User: How does this 83-residue minibinder sit on its target, a YwqK family antitoxin (possibly one domain of it) from an uncultured Psychroserpens species?

Target sequence: MQSTGSFKDGKIVGQWTWFFKTGEPRGIGGFNDNEQKHGLWKRYHANGQLWDEGQFENGKKKGTWKVYSDAGELLKTQTFK

Starting design: MAIHIDPFGPDDPDVFVLLEFEGEIRSAPIDTAGKSVEESVAELDRFLRREQRRLPSRRERRQFRRLRRAALVRLRRFLLGEN

Predicted structure:
């Protein structure tokens, strides 16, 4: 319905994309071998503007995360260890 | 087949359920706004039971039920702030 990606042997794997009902990307990111979010993750507002982005490592946010308004204004920067 | 609960983070409202059967992917957002933990879990349960009924065999429905029960536990734990 609103996502594309892969499962292997019952486990979520690889890169995934989530969509709004309108068909625009809502979220993009990947999973490691333990079904944990890993690598670069991005989410978007319904109007196509970037909502946030940052890295996950083994299911936890890592490094710098930036959060934006639906008008493209940087609202918040957070750093995770 | 698989059922995966995908919360974005501990204090983030963005939660999805992701399903796979024979290569087909189905997903739905889990709407938790303004709902108790019990209401959110019950809504997921209703959705998953509907998907369970689509499966053609008793063996597949039984396997799905096991996965459904696990998914409900995961959502409950997430909404209660348990890891």
């Amino acid at each position: 319905m609103q996502s594309t990606g892969s499962f292997k042997d019952g486990k979520i794997v690889g890169q995934w994309t989530w969509f709004f009902k309108t068909g625009e990307p809502r979220g993009i990111g990947g999973f490691n071998d333990n079904e944990q979010k890993h690598g670069l993750w991005k989410r978007y507002h319904a109007n196509g503007q970037l909502w946030d982005e940052g890295q996950f490592e083994n299911g936890k946010k890592k490094g710098t995360w930036k959060v934006y308004s639906d008008a493209g204004e940087l609202l918040k920067t957070q750093t995770f260890k | 087949m698989a059922i995966h609960i995908d919360p974005f983070g501990p204090d983030d409202p963005d939660v999805f359920v992701l399903l796979e059967f024979e290569g087909e992917i189905r997903s739905a957002p889990i709407d938790t706004a303004g709902k108790s933990v019990e209401e959110s879990v019950a809504e997921l349960d209703r959705f998953l039971r509907r998907e369970q009924r689509r499966l053609p065999s008793r063996r597949e429905r039984r396997q799905f039920r096991r996965l459904r029960r696990a998914a409900l536990v995961r959502l409950r734990r997430f909404l209660l702030g348990e890891n």

Advisor: All the structures and outcomes here are predictions, with no measured affinity behind them. The binder presents three strands and a loop. Its A2, H4, E20 and I25 gather around target F7, while its F16 and L18 cover target W18, and its S27 hydrogen-bonds to target S3. In the loop, binder F8 lies among target W41, R43, F56, K61 and W65. Binder D6 forms a salt bridge with target K37, D12 with target R43, and D14 with target R26 and R43.

User: Taking that as the baseline, what does the mutation A2L do?

Advisor: It is computed to be strongly unfavorable. Binder A2, in the first strand, nestles against target F7 and G10, whereas the leucine variant cannot be placed reliably. That spot probably has room only for a small side chain.

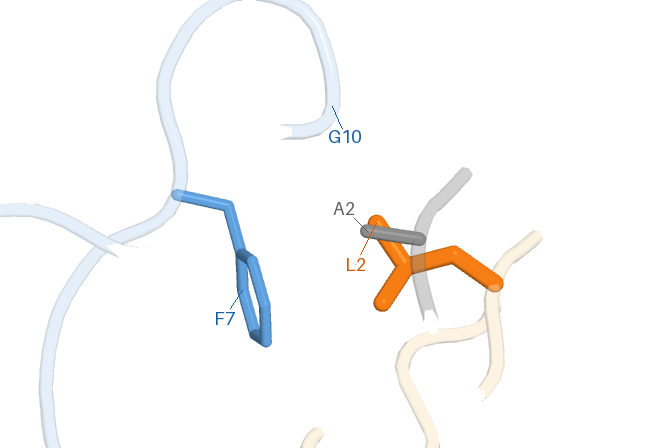
A2L beside target F7 and G10, with the old side chain gray, the new one orange and target residues blue. Only one of the repeated predictions is pictured each time, with dashes for its possible hydrogen bonds; some don't hold up in repeat predictions, and the text doesn't count them.

User: What about F16K?

Advisor: It is a much poorer predicted binder. F16, in the binder's second strand, rests against target W18 and R26, and with lysine the pose becomes uncertain. Lysine removes the aromatic face and brings a positive charge near an arginine, either of which could hurt.

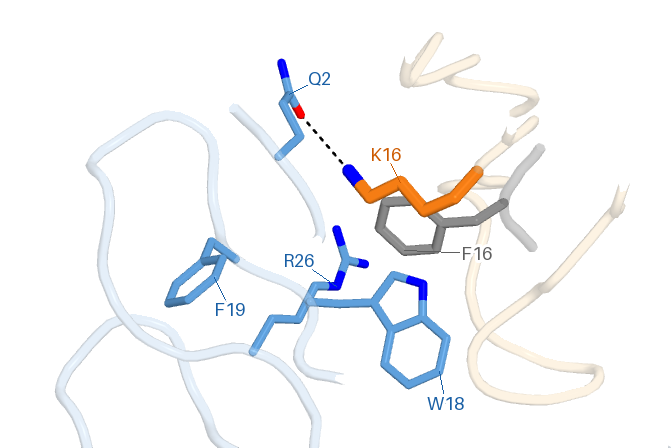
F16K with target Q2, W18, F19 and R26.

User: And F16H+V73A?

Advisor: The pair is inferior by the score, with no dependable pose. Histidine is smaller and more polar than phenylalanine, so it may cover target W18 and R26 less well. Binder V73, in the second helix, has no consistent target contact but could support the fold, so neither mutation can be blamed alone.

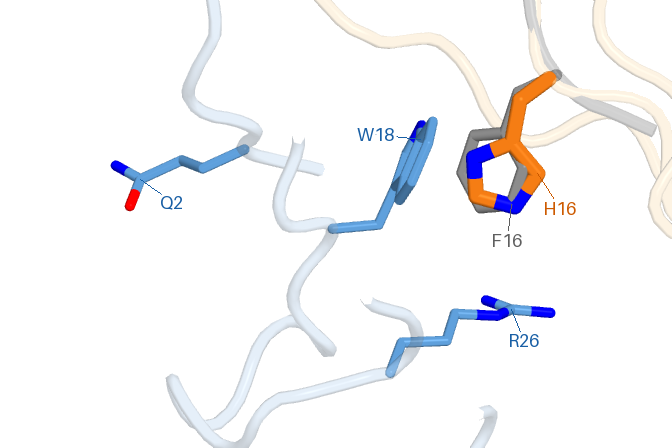
F16H with target Q2, W18 and R26.

User: How does E20T fare?

Advisor: It is far inferior by the score. Despite its charge, E20 in the binder's second strand leans on the ring of target F7, presumably through its methylene groups. The threonine variant has no settled pose, perhaps because the shorter side chain falls short of the ring.

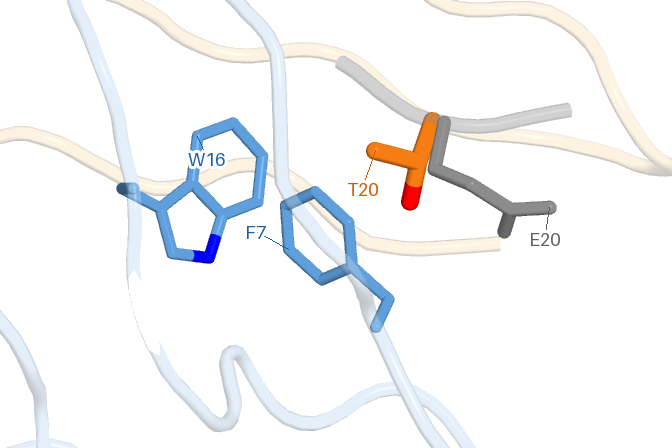
E20T, laid onto the earlier design's pose, with target F7 and W16.

User: What happens with F8L?

Advisor: It is computed to be very unfavorable. Binder F8 reaches from the loop to target W41, R43, F56, K61 and W65, and leucine leaves the placement in doubt. A flat ring likely suits these aromatic and cationic neighbors better than a branched aliphatic group.

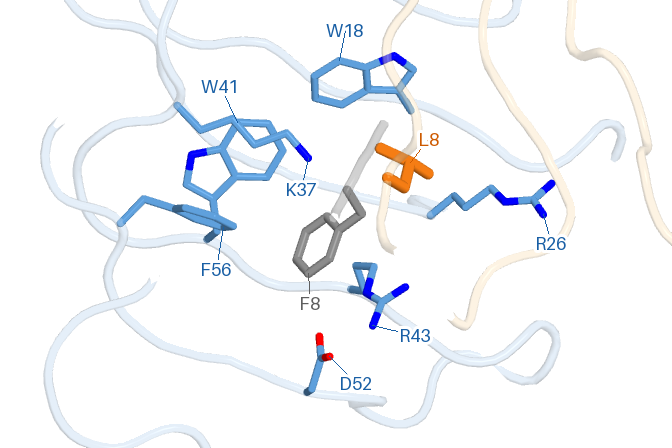
F8L with target residues including W41, R43 and F56.

User: What does S27G do?

Advisor: It gives a much poorer predicted binder. S27, in the binder's third strand, hydrogen-bonds to target S3, including its backbone. Glycine has no hydroxyl and tends to loosen strands, which may explain why no reliable pose emerges.

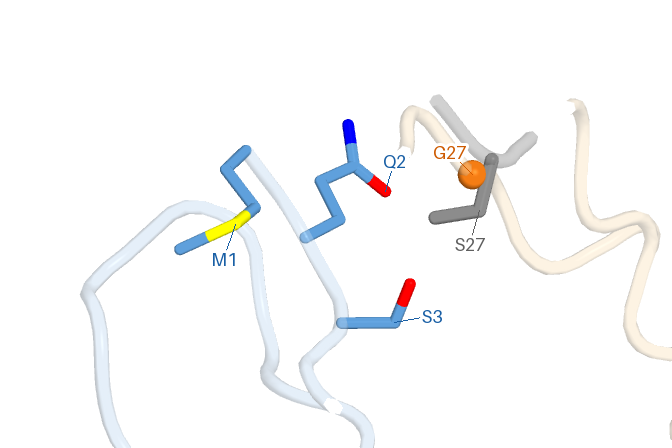
S27G with target M1, Q2 and S3.

User: And D14A?

Advisor: It is computed to be roughly neutral, so the baseline stays. This second-strand position gives up its salt bridges to target R26 and R43, and alanine only grazes R26. Binder F8 also trades target W41, F56 and W65 for W18, R26 and G27. Either the bridges add little or that shift compensates.

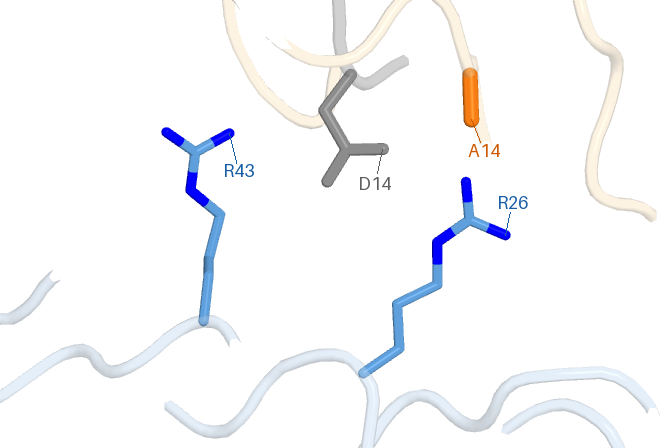
D14A with target R26 and R43.

User: What comes of H4F+G9M?

Advisor: This step is computed to be favorable and becomes the baseline. In the first strand, binder F4 keeps histidine's contacts with target F7 and I12 and adds F31 and E35. In the loop, where G9 has no steady contact, M9 reaches target R43, F56 and W65.

Binder F8 leaves the latter two for target W18 and R26, and its backbone hydrogen-bonds to target K37, while binder D14 loses its bridge to R43. Broader nonpolar coverage plausibly explains the gain, though the credit cannot be divided between the mutations.

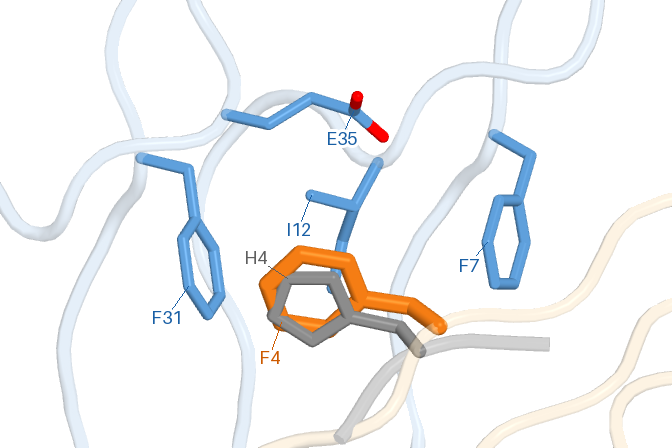
H4F with target F7, I12, F31 and E35.

User: How does D6M compare with that baseline?

Advisor: It is a better predicted binder and is carried forward. The first-strand aspartate's salt bridge to target K37 gives way to methionine contacts with target W18 and F31. Binder P7 gains a backbone hydrogen bond to K37, binder L18 reaches target F7, and binder D11 no longer sits near the like-charged target D52. This aromatic patch seems to reward a nonpolar side chain more than a charge.

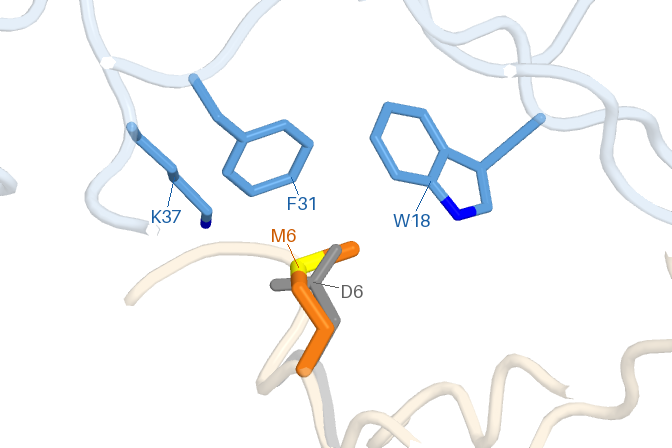
D6M with target W18, F31 and K37.

User: What about M6Q+D14P?

Advisor: Together they are far inferior by the score, and the pose is uncertain. Glutamine puts a polar amide where binder M6 meets target W18 and F31. Proline removes binder D14's bridge to target R26 and may distort the strand. Either could be responsible.

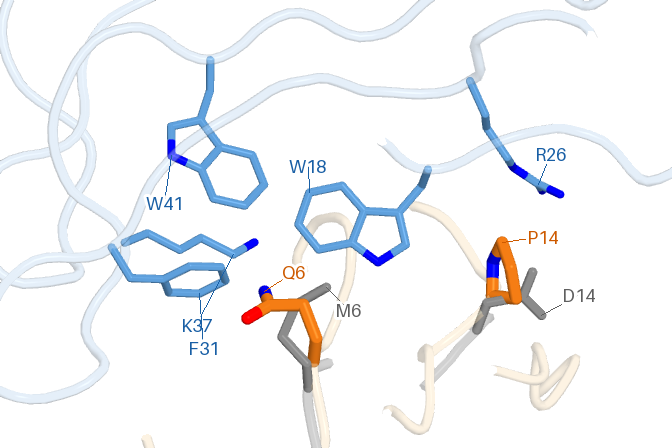
M6Q+D14P with target W18, R26, F31, K37 and W41.

User: And P7L?

Advisor: It is computed to be strongly unfavorable. This first-strand position keeps its backbone hydrogen bond to target K37, and binder D12 even gains a bridge to target R43, so the contacts do not explain the drop. Proline's rigidity may help shape the adjoining loop.

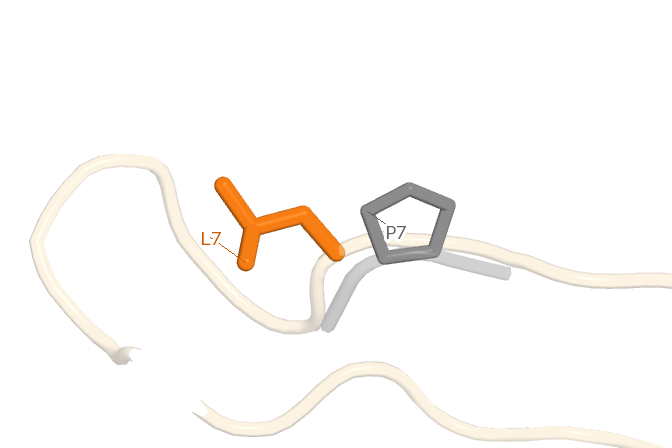
P7L, with no target residue close enough to be drawn.

User: What does M9L do?

Advisor: It is a far poorer predicted binder. Leucine still touches target R43 and F56 but misses W65. Small additions elsewhere, including binder M6 against target K37 and binder F8 against target G27, do not make up for it. Methionine's longer, unbranched chain probably matters for spanning this site from the loop.

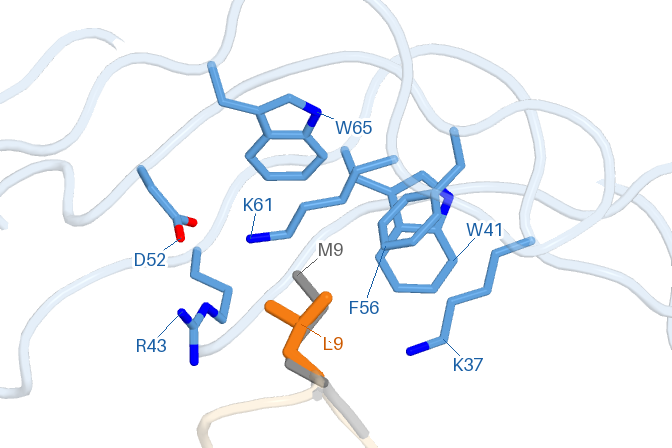
M9L with target residues including R43, F56 and W65.

User: How about L19I?

Advisor: It is about level by the score and is not kept. L19, in the binder's second strand, only brushes target F7, and isoleucine makes no lasting contact, so little seems to be at stake.

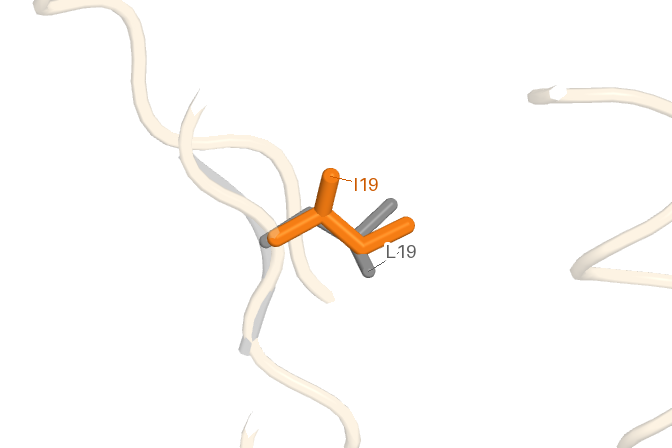
L19I, with no target residue near enough to be shown.

User: And P29A?

Advisor: It is computed to make little difference, leaving the baseline unchanged. Binder P29, in the third strand, has no steady partner here. Alanine touches target M1, as binder F16 now does, but contact with that chain end apparently adds little.

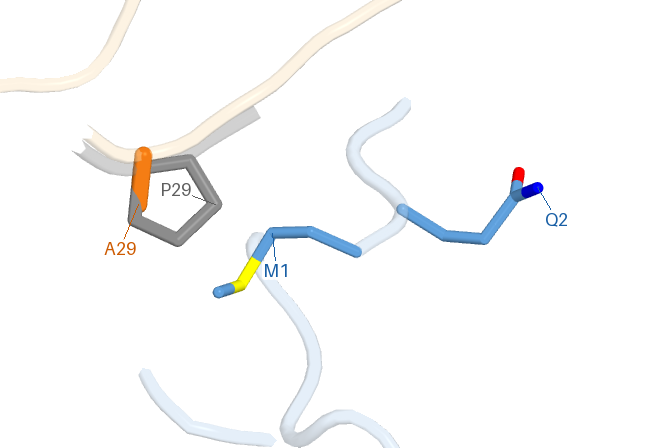
P29A with target M1 and Q2.

User: What happens with E20N+S27V?

Advisor: The step is computed to be very unfavorable, with no trustworthy placement. Asparagine shortens the binder side chain that meets target F7, and valine lacks serine's hydroxyl for bonding to target S3. This agrees with E20T and S27G, although the two effects here cannot be separated.

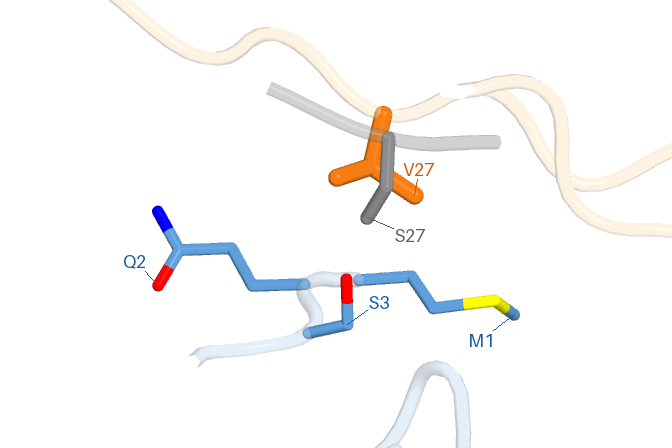
S27V with target M1, Q2 and S3.

User: What about L18M?

Advisor: It is superior by the score and becomes the baseline. In the binder's second strand, leucine touches target F7 and W16, whereas methionine lies against target W16 and W18. Binder M6 also extends to target K37 and W41. A flexible, sulfur-containing chain may fit the tryptophan pair more closely.

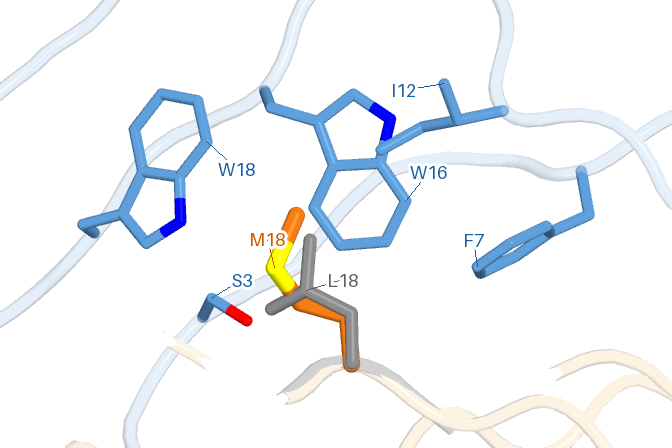
L18M with target S3, F7, I12, W16 and W18.

User: How does D14E fare?

Advisor: It is a poorer predicted binder. Glutamate keeps the bridge to target R26, and binder D12 gains one to target R43, so the contacts offer no clear cause. The extra length may simply fit less well.

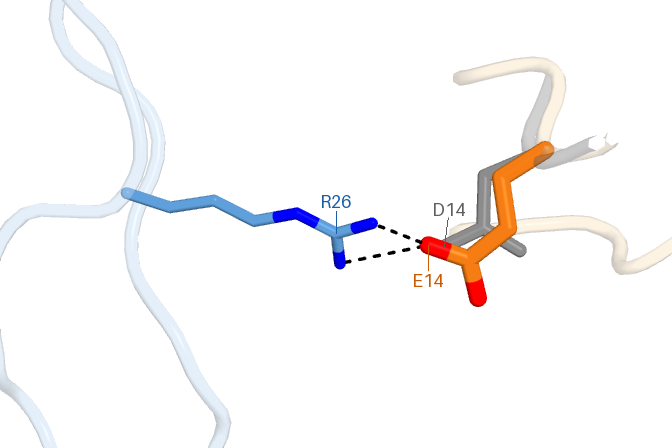
D14E with target R26.

User: And D14W?

Advisor: It is computed to be unfavorable. Tryptophan lies against target R26 in place of the salt bridge. Binder F8 gains target W41 and binder D12 bridges to target R43, but binder P10 loses target K61. Since alanine is tolerated in the starting design and glutamate is not tolerated here, size may matter more than charge at this position.

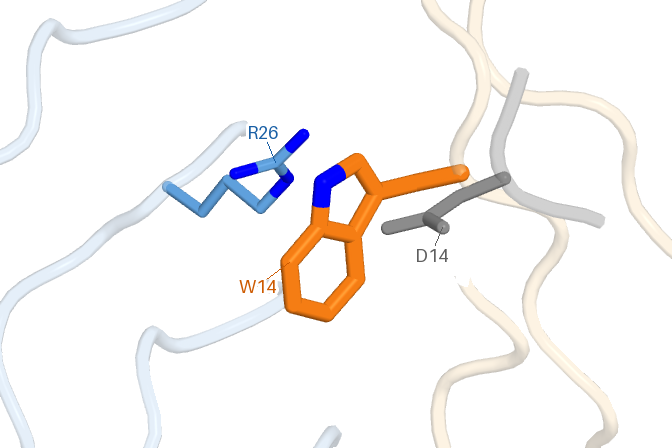
D14W with target R26.

User: What does F4L do?

Advisor: It is inferior by the score. Leucine retains target F7 and I12 but no longer reaches F31 or E35. Binder M6 also loses target W41, while binder D14 adds a nonpolar contact with target R26. The larger ring seems useful for spanning this patch.

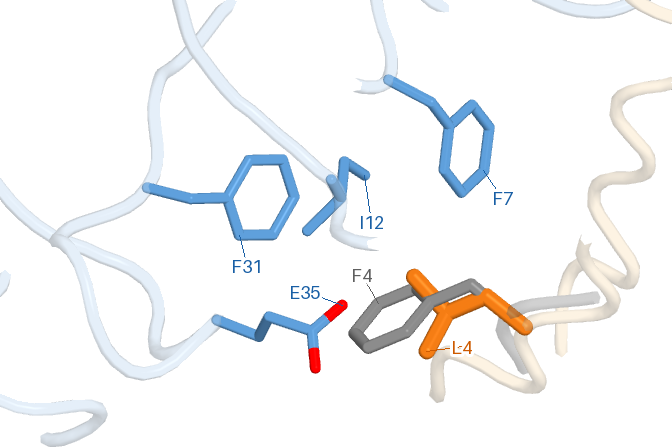
F4L with target F7, I12, F31 and E35.

User: Which design is best overall?

Advisor: The one carrying H4F+D6M+G9M+L18M, a far better predicted binder than the start, with a confidently modelled interface.

Its sequence is: MAIFIMPFMPDDPDVFVMLEFEGEIRSAPIDTAGKSVEESVAELDRFLRREQRRLPSRRERRQFRRLRRAALVRLRRFLLGEN

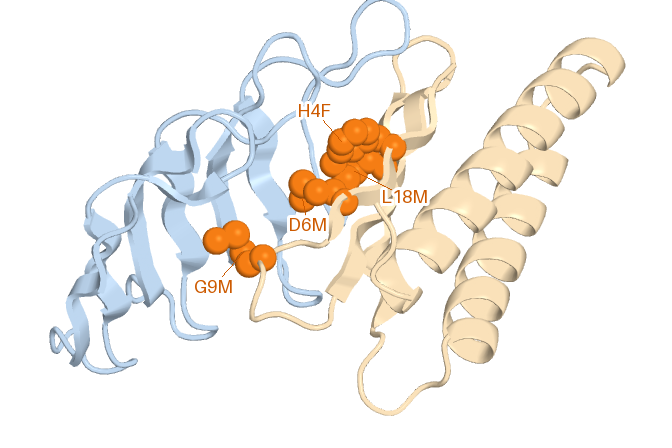
The whole final complex, with the target pale blue, the binder pale orange and side chains that differ from the start as orange spheres.

User: So what does this target want from a binder?

Advisor: The predictions favor broad nonpolar coverage of its aromatic surface. They favor phenylalanine at binder position 4, across target F7, I12, F31 and E35, and at positions 8 and 16, against target W18 and R26. Methionine suits binder position 6 beside target W18, F31 and W41, position 9 beside target R43, F56 and W65, and position 18 beside target W16 and W18.

Around that core, they favor keeping the binder's small A2 and long E20 by target F7, its rigid P7, and its S27 for hydrogen bonding to target S3. Salt bridges look less decisive, and binder positions 19 and 29 tolerate the changes tried.

They disfavor extra bulk at binder positions 2 and 14, shorter side chains at 20, lysine at 16, and loss of the serine at 27. Hydrophobicity alone is not enough: leucine is computed to be unfavorable at each of positions 2, 4, 7, 8 and 9, so shape and reach appear to matter as well.